# Nanobody mutations at the surface of a four helix bundle protein

The target is a four helix bundle protein from a marine sediment metagenome: MSEEPLPRTFDFFKKCNKFLKKVTQIDFKPQFRQDLCVITERIVNSSKSIWEQYKHNNYSLSQREIDRWRQKIEKIHILIEDFVERAGILEYE

The starting nanobody, numbered sequentially along the chain like the target: DVQLVESGGGLVQPGGSLRLSCAASESIAGIPYMAWYRQGPGEQRELVAVIFDDDEQSYADSVKGRFTISRDNAKNMVYLLMSNLRPEDTAVYYCNRGFAGPWGQGTQVTVSS

Predicted structure:
């Protein structure tokens, strides 16, 4: 990666990849698989949106845009952690 | 912690419409997403619609184009507008903050001629 214009963008994708790895290793009860699909779709859509905006702005983002991405990353991080925690609890029952 | 009370169900003819309401006992503004689920006779509870805290929405394929989820953070309400209802939409509908219970009593929707 010769261009690392958004370190927080790489952290976002890294967290998404870690989440997907965890999800594929956990045997979820059927009722949670639909919620997993929704969470996965949101991660994919958010990743695509960030990448397209980055490309659109000639690989440059304003401080306002960086702050918006940080907030989006934080919300998705909370969603991932909540899902992993609840899935772990239900797996042991 | 957050109590959720579903209402607005009833008996409708095929092609009809209903609006379901979900009243929360506390603020929903900080909750990452709210969702509607349904459970038909002899079936498992399934996810129907989701609204995120930035108002982005997601729907099950079986209801896309017919159902609309919305919310009003000021009133602590989540809604499900159901249009062009079909007999297979017959179910008890539940509102929840996503992944797990506790579940409310739900609201029965019956689509029958």

All structures and outcomes here are computer predictions, and none was confirmed by experiment.

## The CDR1 and CDR2 loops

The first mutant carried Y33->L in the nanobody's CDR1. The starting design, which served as the template, had no reliable docked position, so Y33 had no known partners. The mutation was predicted to weaken binding. The mutant could not be placed reliably either, leaving no contacts to explain the result.

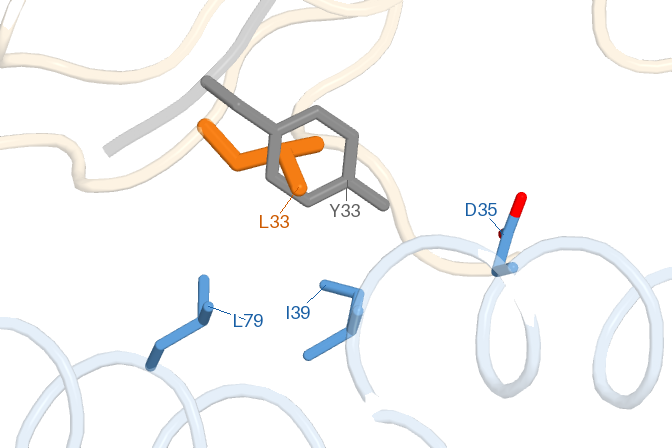
Y33->L with target D35, I39 and L79, showing the old side chain in gray, the new one in orange and target residues in blue. Only one of the repeated predictions is pictured each time, with dashes for its possible hydrogen bonds; some don't hold up in repeat predictions, and the text doesn't count them.

F52->S and D53->S replaced an aromatic ring and an acid in CDR2, neither with established contacts. Predicted binding weakened. The placement remained uncertain, and the two effects could not be separated.

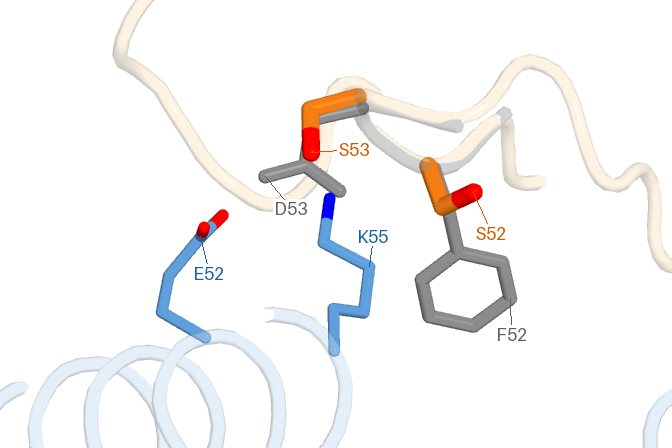
F52->S and D53->S with target E52 and K55, the old binder laid onto the new pose.

F52->W enlarged the same ring, again from the starting design. This was predicted to strengthen binding greatly, and the mutant became the template. The nanobody now had a defined position, with W52 against target V38, R42 and L79. The broad indole probably helped by covering two hydrophobic side chains and the aliphatic stem of the arginine.

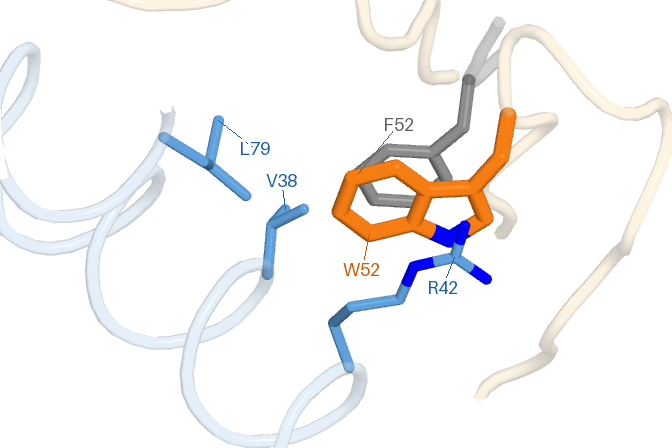
F52->W with target V38, R42 and L79.

## Around target V38 and L79

V50->I lengthened a CDR2 residue resting on target V38, while G98->N added a side chain in CDR3 where glycine had grazed target D35. The pair was predicted to strengthen binding, and both entered the template. I50 stayed on V38, and N98 brushed target D35 and D82. Nanobody P32 gained contact with target L79, while nanobody L47 left V38 and nanobody R45 lost a backbone hydrogen bond to target Q34. A better fit around L79 may have helped, but neither mutation could be credited alone.

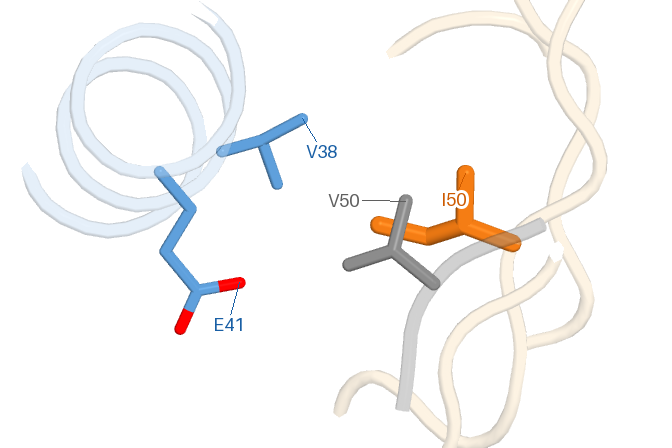
V50->I with target V38 and E41.

The next mutant combined P32->R in CDR1 with two reversions, W52->F and N98->G. P32 had lain against target I78 and L79, W52 had covered V38, R42 and L79, and N98 had lightly touched D35 and D82. Binding was predicted to weaken sharply. No dependable complex emerged, and any of the three mutations could have contributed.

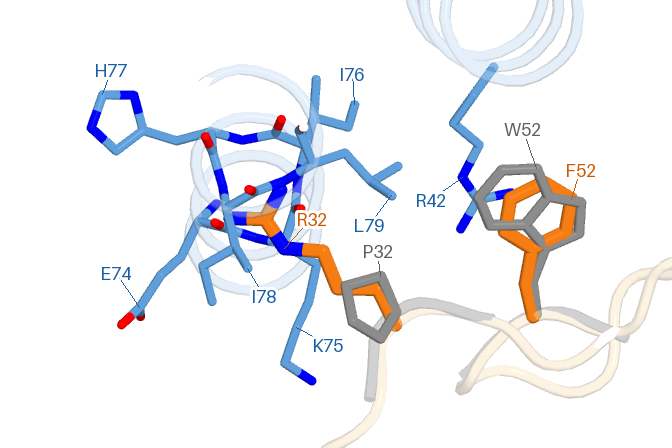
W52->F and P32->R with target R42, K75, I78 and L79, the mutant laid onto the template's pose.

W52->F was then made alone, shrinking the ring that covered target V38, R42 and L79. It too was predicted to weaken binding greatly, and the docking became uncertain. With P32 and I50 in place, the nanobody apparently depended on the larger ring.

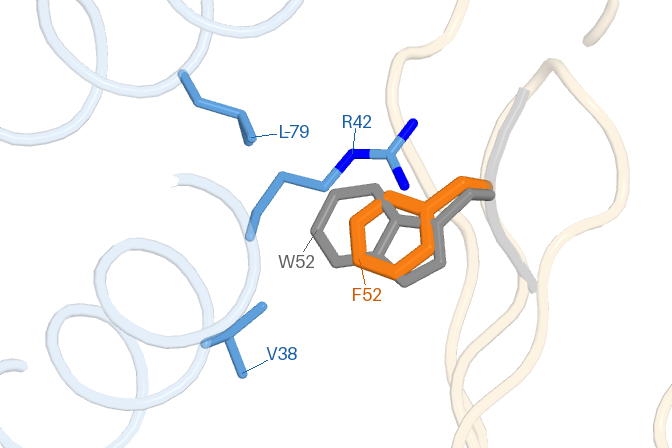
W52->F with target V38, R42 and L79, the mutant laid onto the template's pose.

P32->R, I50->V and W52->F together altered the residues touching target I78 and L79, target V38, and the patch of V38, R42 and L79, respectively. This combination was predicted to strengthen binding and became the template, with N98 retained.

The nanobody shifted on the target. R32 kept proline's contacts and added a salt bridge to target D82, V50 stayed on V38, and F52 reached the same three residues as tryptophan had. In CDR2, D54 came against target K75, and E56 traded its salt bridge with target R42 for simple packing. Arginine plausibly suited position 32 because its stem could lie on hydrophobic residues while its tip reached an acid. Yet R32 and F52 had fared poorly alongside I50 and G98, so the gain seemed to depend on the combination.

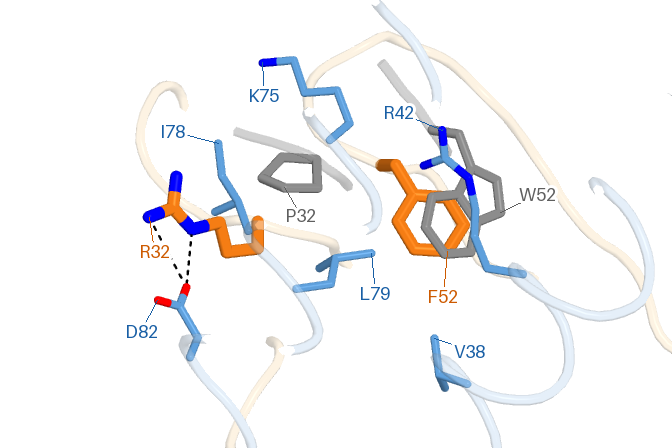
W52->F and P32->R with target V38, R42, I78, L79 and D82.

## The aromatic residues and their charged neighbors

Y33->K and F52->Q replaced two rings with flexible, polar side chains. Y33 had hydrogen-bonded to target D35 and leaned on V38, while F52 had covered V38, R42 and L79. A large loss of binding was predicted. The mutant had no settled position, perhaps because both rings around V38 were gone.

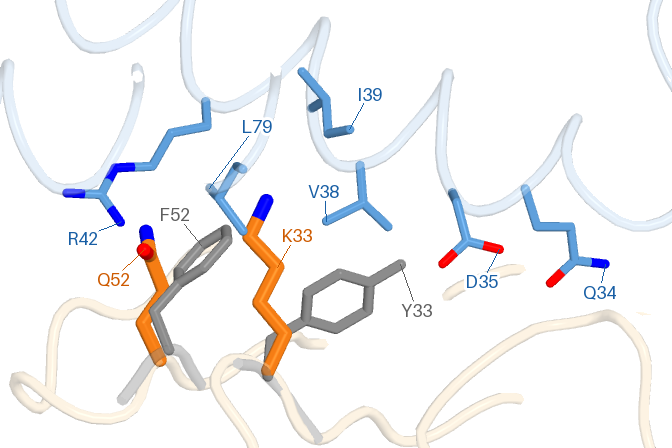
Y33->K and F52->Q with target D35, V38, R42 and L79, the mutant laid onto the template's pose.

R32->Y and D54->E changed two salt-bridging residues. R32 had paired with target D82 while lying on I78 and L79, and D54 had paired with target R42 while touching K75. Predicted binding became much weaker. In a shifted pose, Y32 hydrogen-bonded to target R42 and met K75, I76 and L79, while E54 made no lasting contact. Nanobody Y33 moved from target V38 to L79, and F52 lost L79. New contacts elsewhere apparently could not make up for the two salt bridges, though neither mutation was isolated.

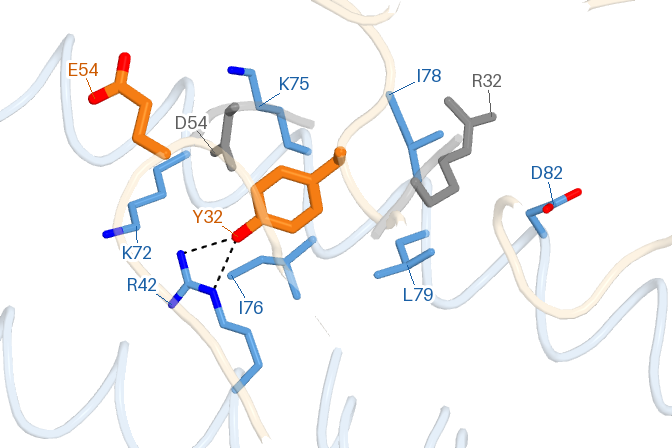
R32->Y and D54->E with target R42, K75, I76, L79 and D82.

## CDR3 and the target's acidic patch

N98->H put a ring at a position that had only skimmed target D35. It was predicted to weaken binding. H98 settled against target D82, and nanobody framework residues L47 and W103 gained contacts with target C37 and Q34, respectively. However, the neighboring F99 lost its packing against target F32, D35 and F83. The bulkier histidine probably displaced a more valuable residue.

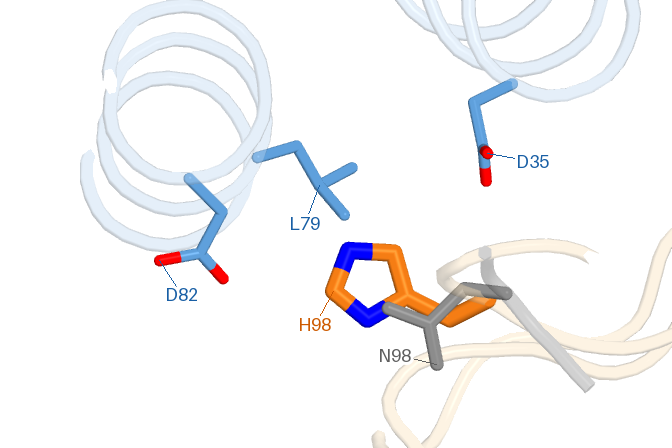
N98->H with target D35, L79 and D82.

Another mutant carried R32->N, Y33->D and N98->D. R32 had engaged target I78, L79 and D82, Y33 had engaged D35 and V38, and N98 had sat at the edge of D35. The trio was predicted to weaken binding severely, and no trustworthy docking was found. Removing a positive charge and adding two acids near target D35 and D82 probably caused repulsion, on top of the lost packing.

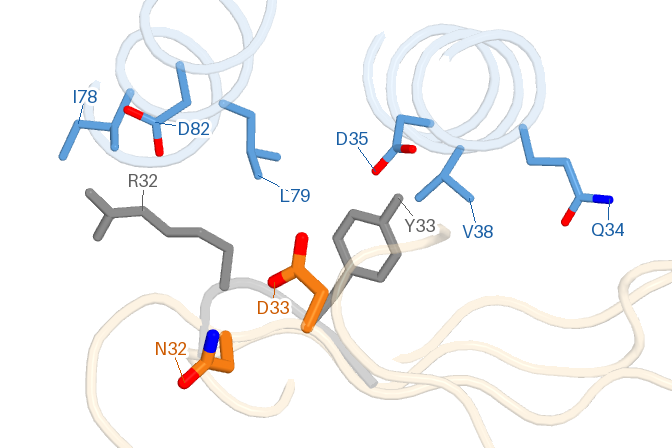
Y33->D and R32->N with target D35, V38, I78, L79 and D82, the mutant laid onto the template's pose.

Y33->R, D54->L and Y59->I came together. Y33 had contacted target D35 and V38, D54 had contacted R42 and K75, and Y59 in CDR2 had just reached target E41. Binding was predicted to be far weaker, and the complex was poorly defined. Leucine could not keep the salt bridge to R42, and arginine may have been a poor substitute for the ring on V38, but the individual costs remained unknown.

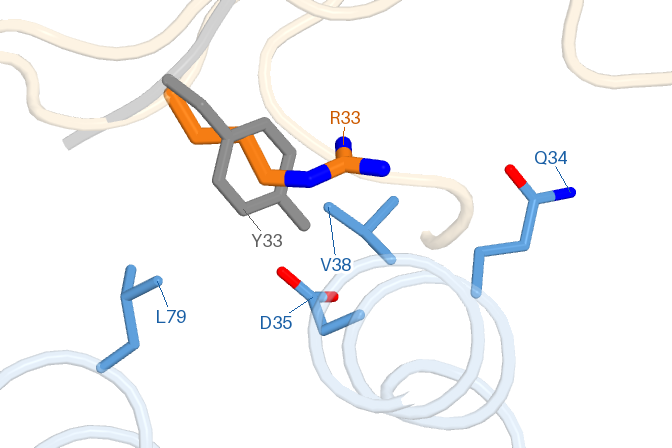
Y33->R with target Q34, D35, V38 and L79, the mutant laid onto the template's pose.

Y33->R was also paired with F99->L. Besides removing tyrosine from target D35 and V38, this shrank a CDR3 residue that had nestled among target F32, D35, D82, F83 and R86, with a backbone hydrogen bond to D35. Predicted binding fell steeply. The nanobody shifted, with R33 touching target I78 and bridging to D82, while R32 left L79 and D82 for target E74. L99 retained packing only against R86 and made a backbone hydrogen bond to D82. The new salt bridges apparently did not repay the lost aromatic contacts.

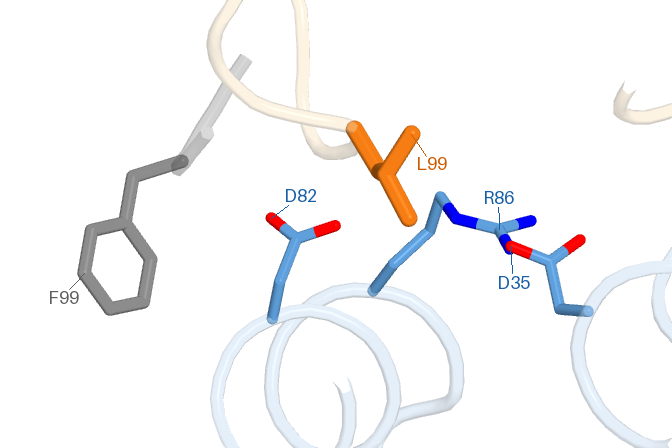
F99->L with target D35, D82 and R86, the old binder laid onto the new pose.

## The hydrophobic surfaces of the helices

F52->S alone removed the ring lying across target V38, R42 and L79. The prediction was for much weaker binding. The nanobody no longer docked convincingly, probably because a small polar side chain left this patch uncovered.

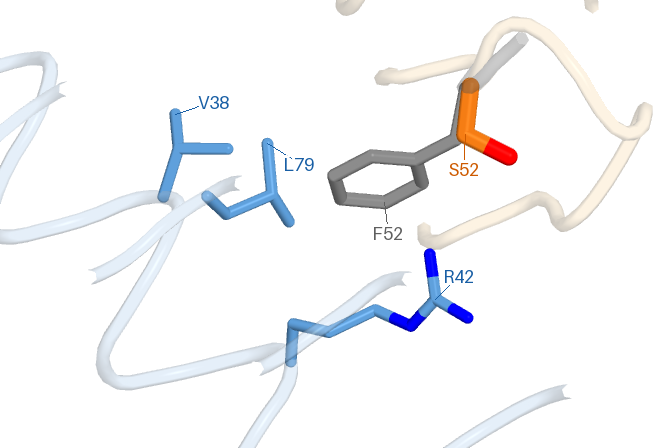
F52->S with target V38, R42 and L79, the mutant laid onto the template's pose.

F52->S was repeated with Y59->W, removing the same three contacts while enlarging a residue that had grazed target E41. This pair was likewise predicted to weaken binding greatly. The position stayed unresolved, suggesting that extra aromatic surface at the rim could not replace the central ring.

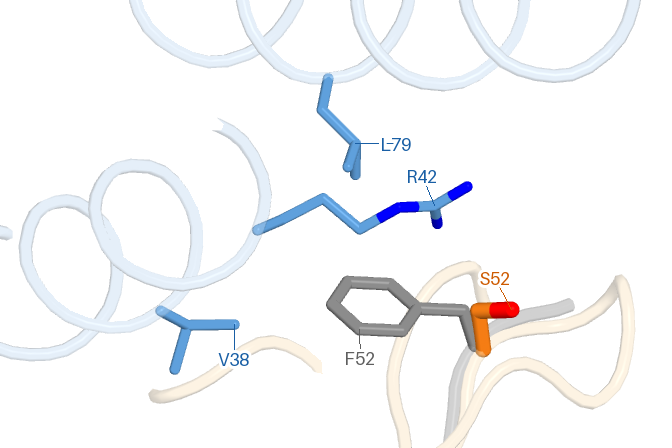
F52->S with target V38, R42 and L79, the double mutant laid onto the template's pose.

Y33->P and D54->N changed the tyrosine touching target D35 and V38 and the acid touching R42 and K75. Binding was expected to weaken drastically, and no reliable arrangement emerged. Proline lacked the hydroxyl and may have bent CDR1, while asparagine lacked the charge for a salt bridge. Either could have mattered.

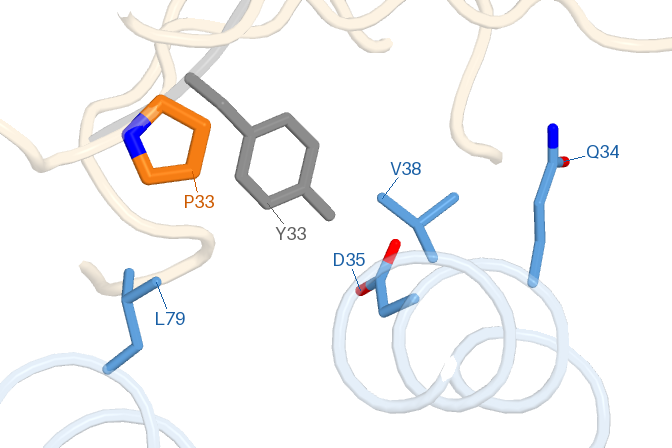
Y33->P with target Q34, D35, V38 and L79.

F99->K placed a positive charge where the ring had met target F32, D35, D82, F83 and R86. It was predicted to weaken binding by a wide margin. The nanobody adopted a different pose, with K99 bridging to target E81 and touching E85. Despite the nearby acids, the original site seemed to need a ring against its two phenylalanines.

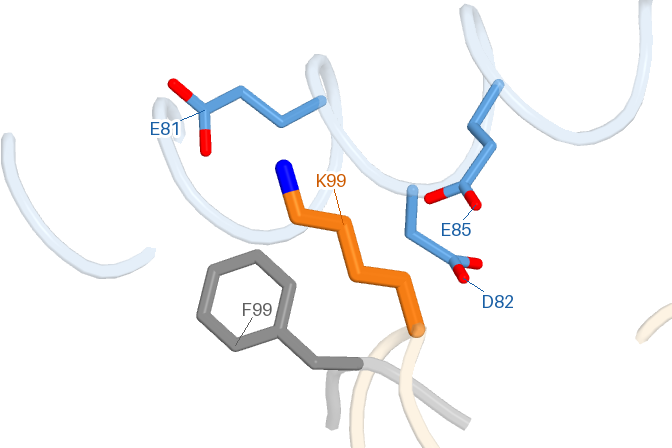
F99->K with target E81, D82 and E85, the old binder laid onto the new pose.

## The whole interface

The best design was the template established by P32->R, I50->V and W52->F: DVQLVESGGGLVQPGGSLRLSCAASESIAGIRYMAWYRQGPGEQRELVAVIFDDDEQSYADSVKGRFTISRDNAKNMVYLLMSNLRPEDTAVYYCNRNFAGPWGQGTQVTVSS

After the reversions, it differed from the start only by P32->R and G98->N. It had a confidently modelled interface and was predicted to bind far more strongly than the starting design.

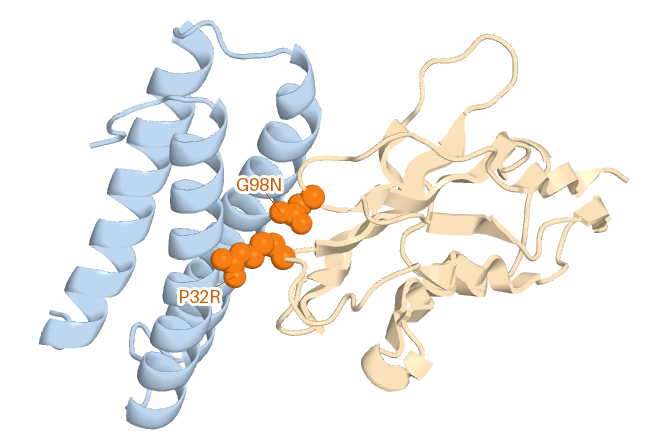
The whole final complex, with the target in pale blue, the nanobody in pale orange and side chains that differ from the start as orange spheres.

The predictions favored aromatic residues at the center of the interface, with the clearest evidence at nanobody positions 52 and 99. Position 52 needed a ring over target V38, R42 and L79, with tryptophan or phenylalanine preferred according to the surrounding residues. Position 99 suited phenylalanine against target F32 and F83. Nanobody Y33 combined a hydrogen bond to target D35 with contact on V38, and every mutant replacing it fared worse, though mostly alongside other mutations. Nanobody V50 and framework Y37 added contacts with target V38 and Q34, respectively.

Around this center, the favored design matched the target's charges. Nanobody R32 paired with target D82 while lying on I78 and L79, and the CDR2 acids D53, D54 and E56 paired with target K75, R42 and K72, respectively, although none of these salt bridges was tested alone. The predictions argued against trading the central rings for small or charged side chains, adding acids near target D35 and D82, or placing a residue at position 98 bulky enough to disturb F99.